A tryptophan, with its broad indole ring, stands out on a largely helical surface where aromatic and aliphatic side chains lie alongside several arginines. That surface belongs to our target, the cytochrome c oxidase assembly factor 6 homolog from Coemansia, and our binder is a nanobody.

Target sequence: MSEKTPIPSREERQQCHLARDAYLACLDKSGIDDPSKAGAACDGLRQKVFGTCPESWATYFLQLRAMQKKKERDMEQTAKRLGH

Starting nanobody: QVQLVESGGGSVQAGGSLRLSCAASGNTYLLTVMGWFRQGPGKEREGVASINTRSGSTYYTDSVKGRFTISQDNAKNTIYLQMNSLKPEDTAMYFCAGAEGPYTDPSDDEPYDYWGRGTQVTVSS

Co-folded model of the target and the binder:
């Protein structure tokens, strides 16, 4: 289903955001930049995200995090080359 | 989770200027739109200005066009509201707000999930 013309209600968004934040915190605590390499440790939280959030939102959140993690890695490597 | 903190409010004479700041912290990469709302005495809260943090596109309510300018400094995760030619009618509590998601409807308060505590602006005649 999928047709998503109206924006989800504030309550629905809050439930989605709680599930997402728990999953992202699990990934961060586990040192995982790429969710496809997470193994089983955060799987229950991932399932909660895709069960609570629209799929396009969940995909979008993970894309944003991946871009942010890549940006952070690139900045670290630049700092190491410059002696920082 | 995202936190928003406003600053820069105060009292000023009509015709004067103020600059408001809103600093975002936490998972700020999740925000796609940030904006300013205000609520004057006895009035409903209304949108004032917003900015899409990726495209830079802006929105202004008609009563502030030409007088207020919204801008951003993405390196500091901060937006600003430069308020010029202030009028007593601009007196209000000003709130910073932020929205997530792939959608970009910035004119209503419904999509905004993150709100600051507000900063008071008082314009005396």

All structures and binding effects here come from computational prediction, not from laboratory measurement. Numbering runs sequentially along each chain, with no antibody scheme.

The tryptophan is the target's Trp57. At the start, the nanobody's CDR3 rests against it and Ile7, while the loop's acidic residues pair with the target's Arg10, Arg13 and Arg20. CDR1 lies against the target's helix from Tyr60 to Gln68. Each trial makes substitutions in the template, the best nanobody so far.

What happens if CDR3 takes Y103L, P111L, Y112L and D113H?

Result: The variant is predicted to bind much worse. In the template, Tyr103 and Pro111 touch the target's Ile7, Tyr112 makes a backbone hydrogen bond with its Arg10, and Asp113 forms a salt bridge with its Arg13. Histidine cannot supply that negative charge, but the variant has no reliable placement, so we cannot trace the damage.

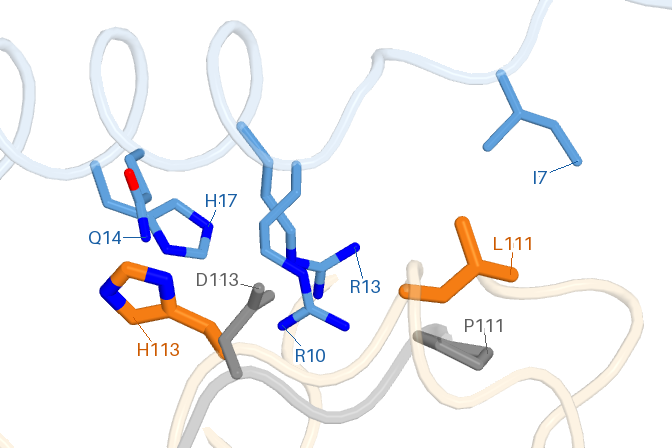
D113H and P111L near the target's Ile7, Arg10, Arg13 and His17, with old side chains gray, new ones orange and target residues blue. Only one of the repeated predictions is pictured each time, with dashes for its possible hydrogen bonds; only those that persist from model to model count as bonds in the text.

How does a smaller change in CDR3, G101A with D113V, fare?

Result: Again it is predicted to bind much worse, with no dependable pose. Gly101 only grazes the target's Tyr60, and alanine may restrict the loop there. Valine removes the charge facing the target's Arg13.

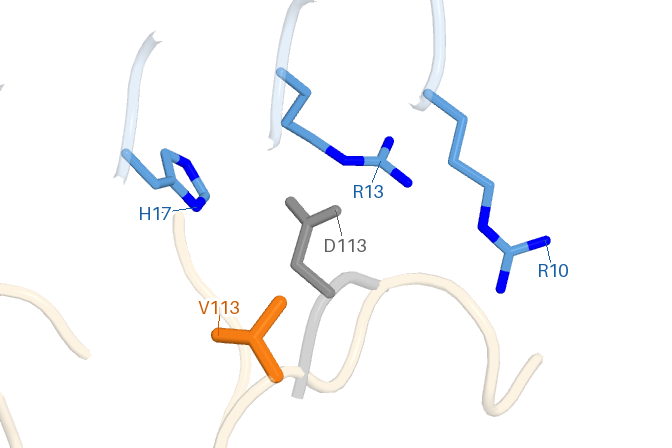
D113V beside the target's Arg10, Arg13 and His17.

Suppose we combine N27Y and Y29F in CDR1 with P102Q and D113F in CDR3?

Result: This nanobody is predicted to bind far worse and cannot be placed with confidence. The template's Tyr29 lies against the target's Leu64, Arg65 and Gln68, and its Pro102 against Trp57 and Tyr60. Every trial so far removes Asp113, which suggests that its salt bridge matters, though it never changes alone.

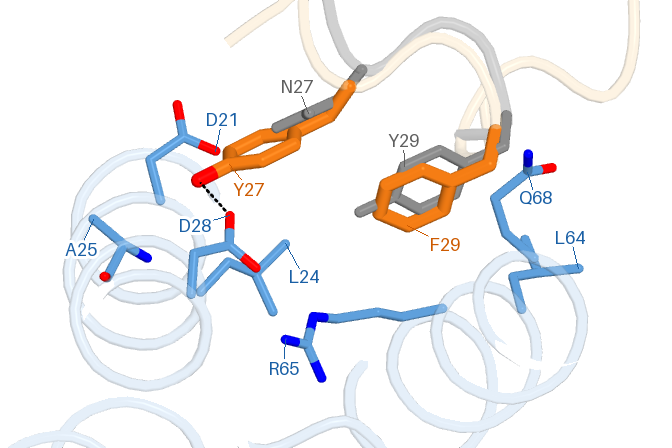
Y29F and N27Y with the target's Asp21, Leu64, Arg65 and Gln68.

What about Y29D in CDR1, with E100D, G101W and P102M in CDR3?

Result: The design is predicted to bind much worse, and its pose is uncertain. Aspartate lacks Tyr29's ring and shortens Glu100's reach toward the target's Arg20, while bulky residues replace a compact glycine and proline beside the target's aromatics. Any of these could be responsible.

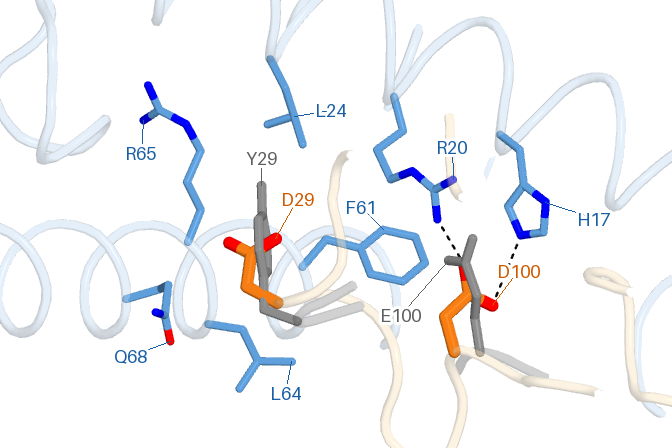
E100D and Y29D with the target's His17, Arg20, Leu64 and Arg65.

What do tyrosines do in CDR2 and CDR3, through R54Y and D105Y?

Result: The pair is predicted to bind much better and becomes the template. Arg54 hardly reaches the target, whereas Tyr54 settles against the target's Leu64 and Met67. A ring plausibly suits these nonpolar residues better than a charge does. Position 105 makes no lasting contact before or after, but we cannot exclude a contribution from it.

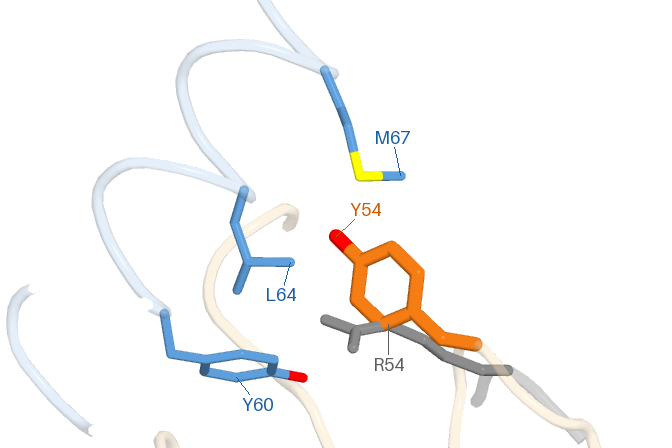
R54Y beside the target's Tyr60, Leu64 and Met67.

How does CDR3 respond to Y103D, D109P and P111S?

Result: This variant is predicted to bind better, and all three substitutions carry forward. Asp103 keeps contact with the target's Ile7 and trades packing on Trp57 for a hydrogen bond to it, as a carboxylate can with an indole NH. Pro109 loses a backbone bond to the target's Arg10, and Ser111 remains peripheral. The nanobody's Tyr105 now reaches Ile7, so the gain may reflect a resettled loop.

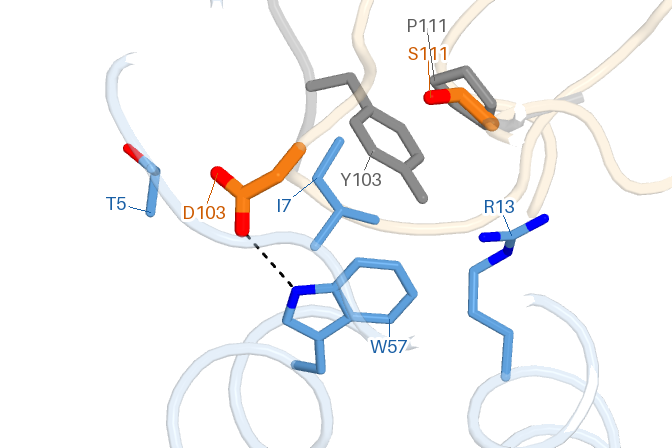
Y103D and P111S near the target's Ile7, Arg13 and Trp57.

What follows from T32S in CDR1, plus D103V, T104V and Y105D in CDR3?

Result: It is predicted to bind about as well, so the template stays. Ser32 and Val103 keep their packing but lose hydrogen bonds to the target's Tyr60 and Trp57, respectively. Asp105 gives up the tyrosine's bond to the target's Thr5 backbone and only skims Ile7. These contacts appear dispensable here, unless something offsets their loss.

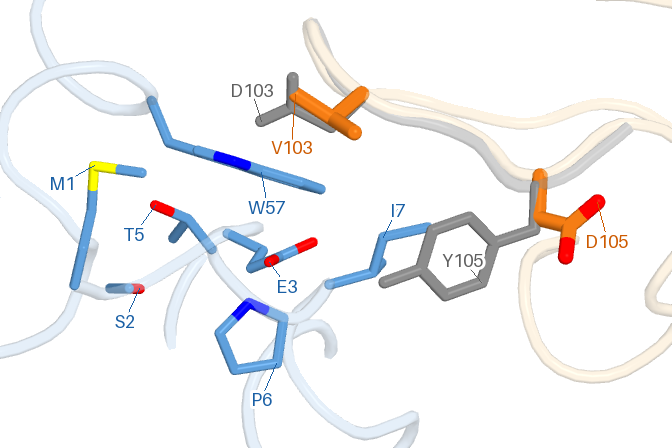
Y105D and D103V with the target's Thr5, Ile7 and Trp57.

What if T32R in CDR1 accompanies T104V in CDR3?

Result: The combination is predicted to bind much worse. Arg32 still leans on the target's Tyr60 but lacks threonine's hydrogen bond, and the nanobody's Tyr54 loses the target's Met67. Position 104 only brushes the target's Ile7 either way.

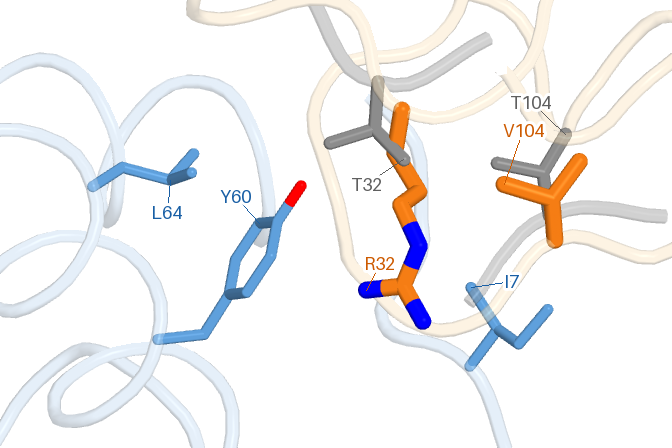
T32R and T104V with the target's Ile7, Tyr60 and Leu64.

And if T32R is paired with S107G in CDR3?

Result: This too is predicted to bind much worse. Position 107 has no stable contact as either residue. Once more the bond to the target's Tyr60 and the packing on its Met67 disappear, despite new backbone bonds to its Arg10 and Arg13.

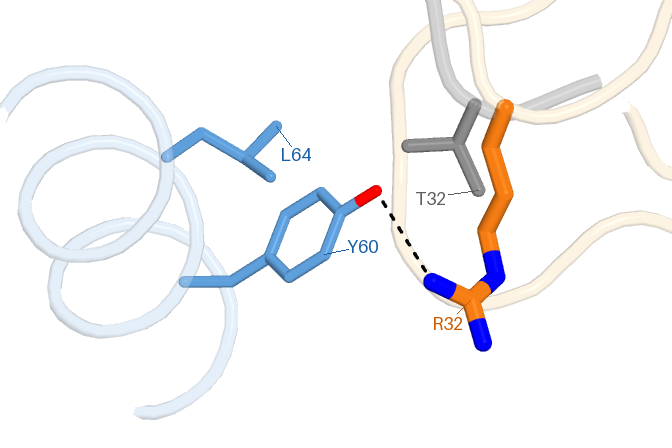
T32R beside the target's Tyr60 and Leu64.

What do T104V and S107G do together?

Result: They are predicted to bind about the same as the template, which we keep. Neither new residue holds on to the target. That points to T32R as the cause of the previous two losses, perhaps because a long arginine sits awkwardly at the target's Tyr60 in this template.

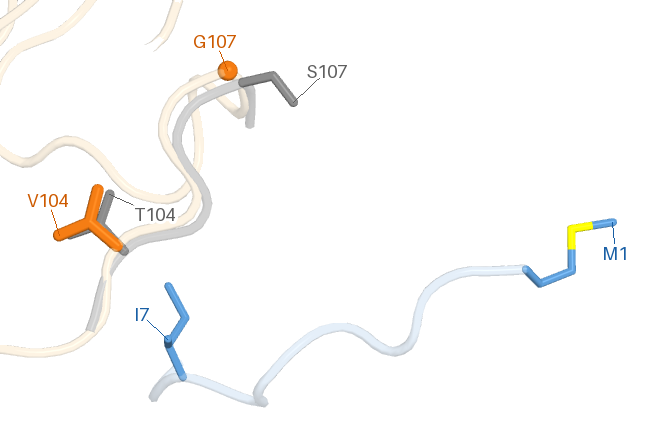
T104V and S107G with the target's Met1 and Ile7.

How does the nanobody take Y54V in CDR2 and P109G in CDR3?

Result: It is predicted to bind worse. The short valine loses the target's Met67 and scarcely reaches its Leu64, while Gly109 gives up a faint touch on its Arg10. The nanobody's Thr32 also loses its bond to the target's Tyr60. Reduced nonpolar coverage is a plausible cause, as is a looser CDR3.

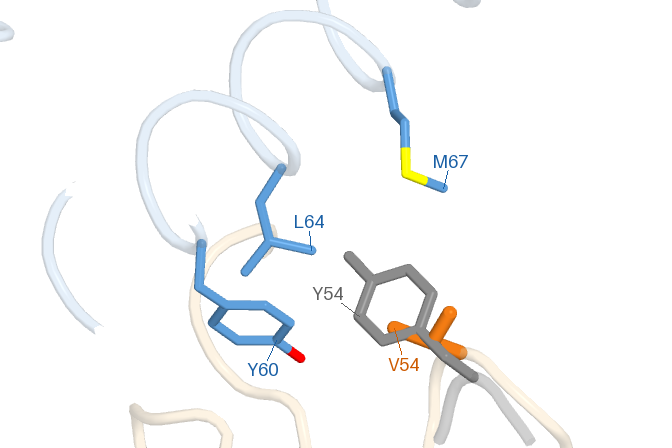
Y54V beside the target's Tyr60, Leu64 and Met67.

Now consider T32R and V33I in CDR1, with T104V and S111T in CDR3: what do you expect?

Result: The variant is predicted to bind better and becomes the template. This time Arg32 lies against the target's Leu64 instead of Tyr60. The nanobody's Tyr54 leaves Met67, packs on Tyr60 and hydrogen-bonds to Gln63, while Thr111 brings a methyl group and firmer contact with the target's Ile7.

Ile33 makes no steady contact, and Asp103 loses its bond to the target's Trp57. Since T32R with T104V fared badly, V33I, S111T or both evidently change the setting in which the arginine sits.

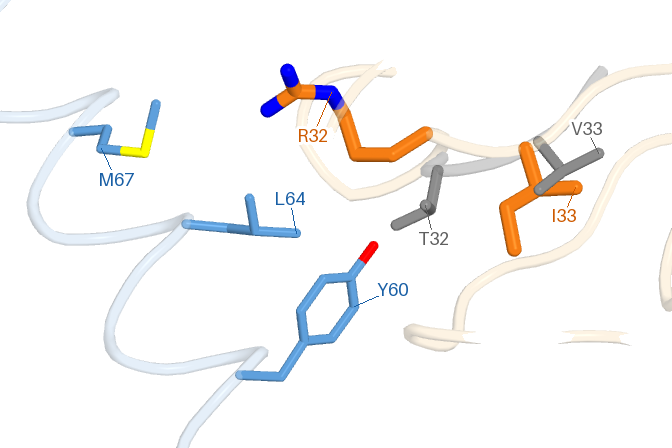
T32R and V33I near the target's Tyr60, Leu64 and Met67.

What comes of Y54L in CDR2, with D103S and Y112F in CDR3?

Result: The design is predicted to bind about equally well, and the template stands. Leu54 touches the helix only lightly and cannot bond to the target's Gln63. Ser103 stays marginal, and Phe112 loses a backbone bond to the target's Arg13. The nanobody's Arg32 regains the target's Tyr60, which may compensate.

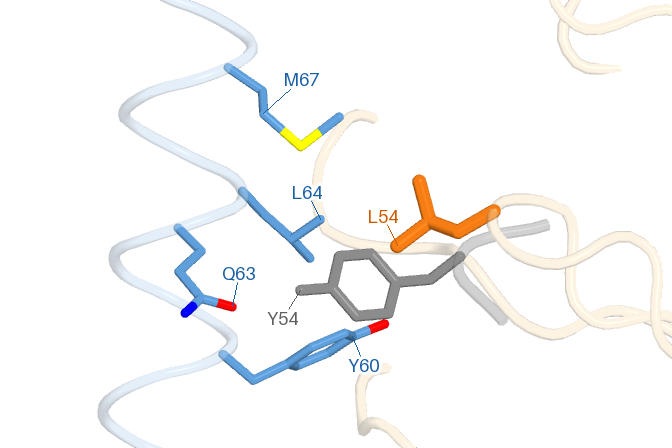
Y54L with the target's Tyr60, Gln63, Leu64 and Met67.

Where do Y29L in CDR1 and Y105E and E110Y in CDR3 lead?

Result: The variant is predicted to bind far worse, with no trustworthy pose. It removes the ring against the target's Leu64, Arg65 and Gln68, the tyrosine that packs and hydrogen-bonds at its Ile7, and the salt bridge to its Arg10. We cannot separate these losses.

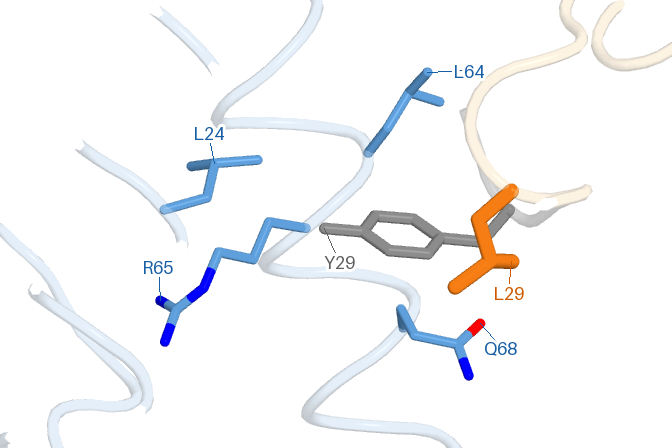
Y29L, laid onto the template's pose, with the target's Leu64, Arg65 and Gln68.

What about L30W in CDR1, with E100N, P102Y and Y105D in CDR3?

Result: This set is predicted to bind much worse, again without a reliable placement. Leu30 fits against the target's Arg20, Phe61 and Leu64, and Pro102 against its Trp57 and Tyr60, so large rings may crowd both spots. Asn100 cannot keep the salt bridge to the target's Arg20, and Asp105 removes a ring from its Ile7.

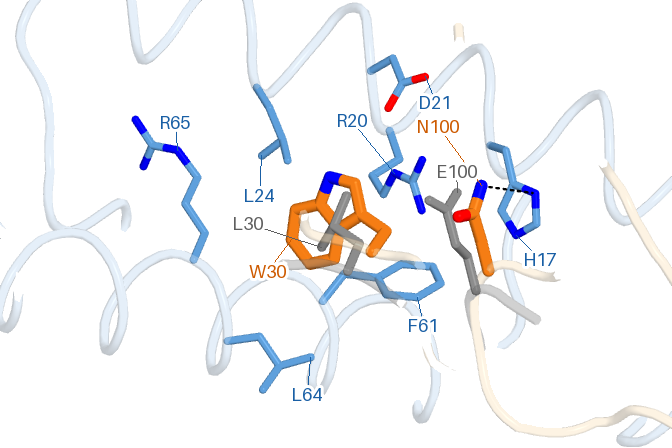
L30W and E100N with the target's His17, Arg20, Phe61 and Leu64.

How do R32A, Y54V, Y105N and Y112W, spanning all three CDRs, compare?

Result: Together they are predicted to bind worse. Ala32 and Val54 both pack on the target's Tyr60 but no longer on its Leu64, and the bond to its Gln63 goes. Asn105 and Trp112 lose hydrogen bonds to the target's Ile7 and Arg13, respectively. Asp103 recovers its bond to the target's Trp57, apparently too little to compensate.

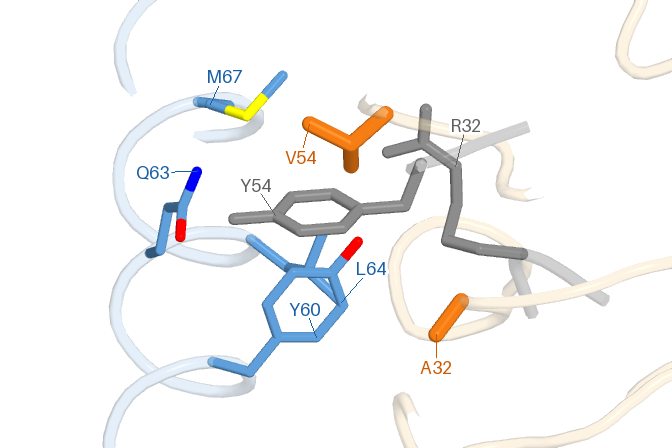
Y54V and R32A with the target's Tyr60, Gln63 and Leu64.

What happens with R32K in CDR1 and Y112I in CDR3?

Result: The pair is predicted to bind much worse. Lys32 keeps the charge but leaves the target's Leu64, barely reaching Tyr60, and Ile112 shifts its backbone bond from the target's Arg13 to Arg10. The nanobody's Leu30 also loses Leu64, and its Tyr54 loses Tyr60 and Gln63. Either substitution might have displaced the loops.

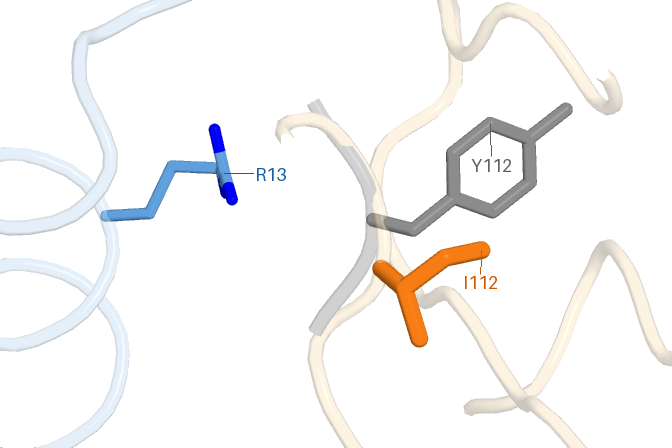
Y112I beside the target's Arg13.

The best design overall is the template carrying T32R, V33I, R54Y, Y103D, T104V, D105Y, D109P and P111T. It has a confidently modelled interface and is predicted to bind much better than the starting nanobody.

Final nanobody: QVQLVESGGGSVQAGGSLRLSCAASGNTYLLRIMGWFRQGPGKEREGVASINTYSGSTYYTDSVKGRFTISQDNAKNTIYLQMNSLKPEDTAMYFCAGAEGPDVYPSDPETYDYWGRGTQVTVSS

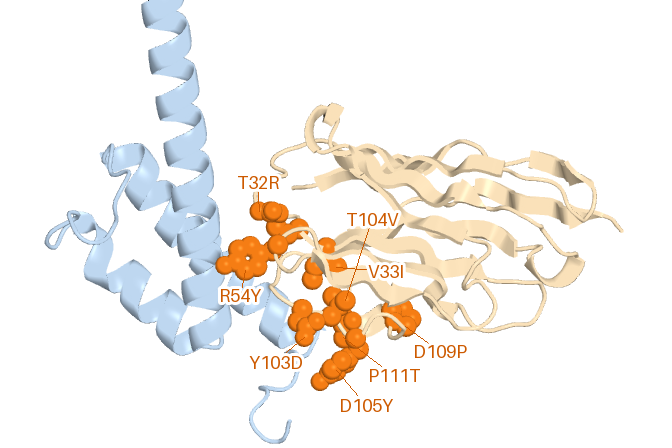
The final complex, with the target pale blue, the nanobody pale orange and side chains that differ from the start as orange spheres.

So what does this target want? The predictions favor acidic side chains at nanobody positions 100, 110 and 113, facing the target's Arg20, Arg10 and Arg13, respectively. They favor nonpolar coverage around the target's Leu64, supplied by Tyr29, Leu30 and Tyr54, with leucine tolerated at 54 in one combination. Compact Gly101 and Pro102 suit the target's Tyr60 and Trp57, while Tyr105 and Thr111 cover its Ile7. Position 112 bonds through its backbone, and phenylalanine is tolerated there in that same combination.

The predictions argue against removing those acids, replacing Tyr29, enlarging positions 30, 101 or 102, or shrinking 54 to valine, though all this evidence comes from combined substitutions. Arginine at 32 is favored only in the design that also has Ile33 and Thr111, so judge it together with the rest of the interface.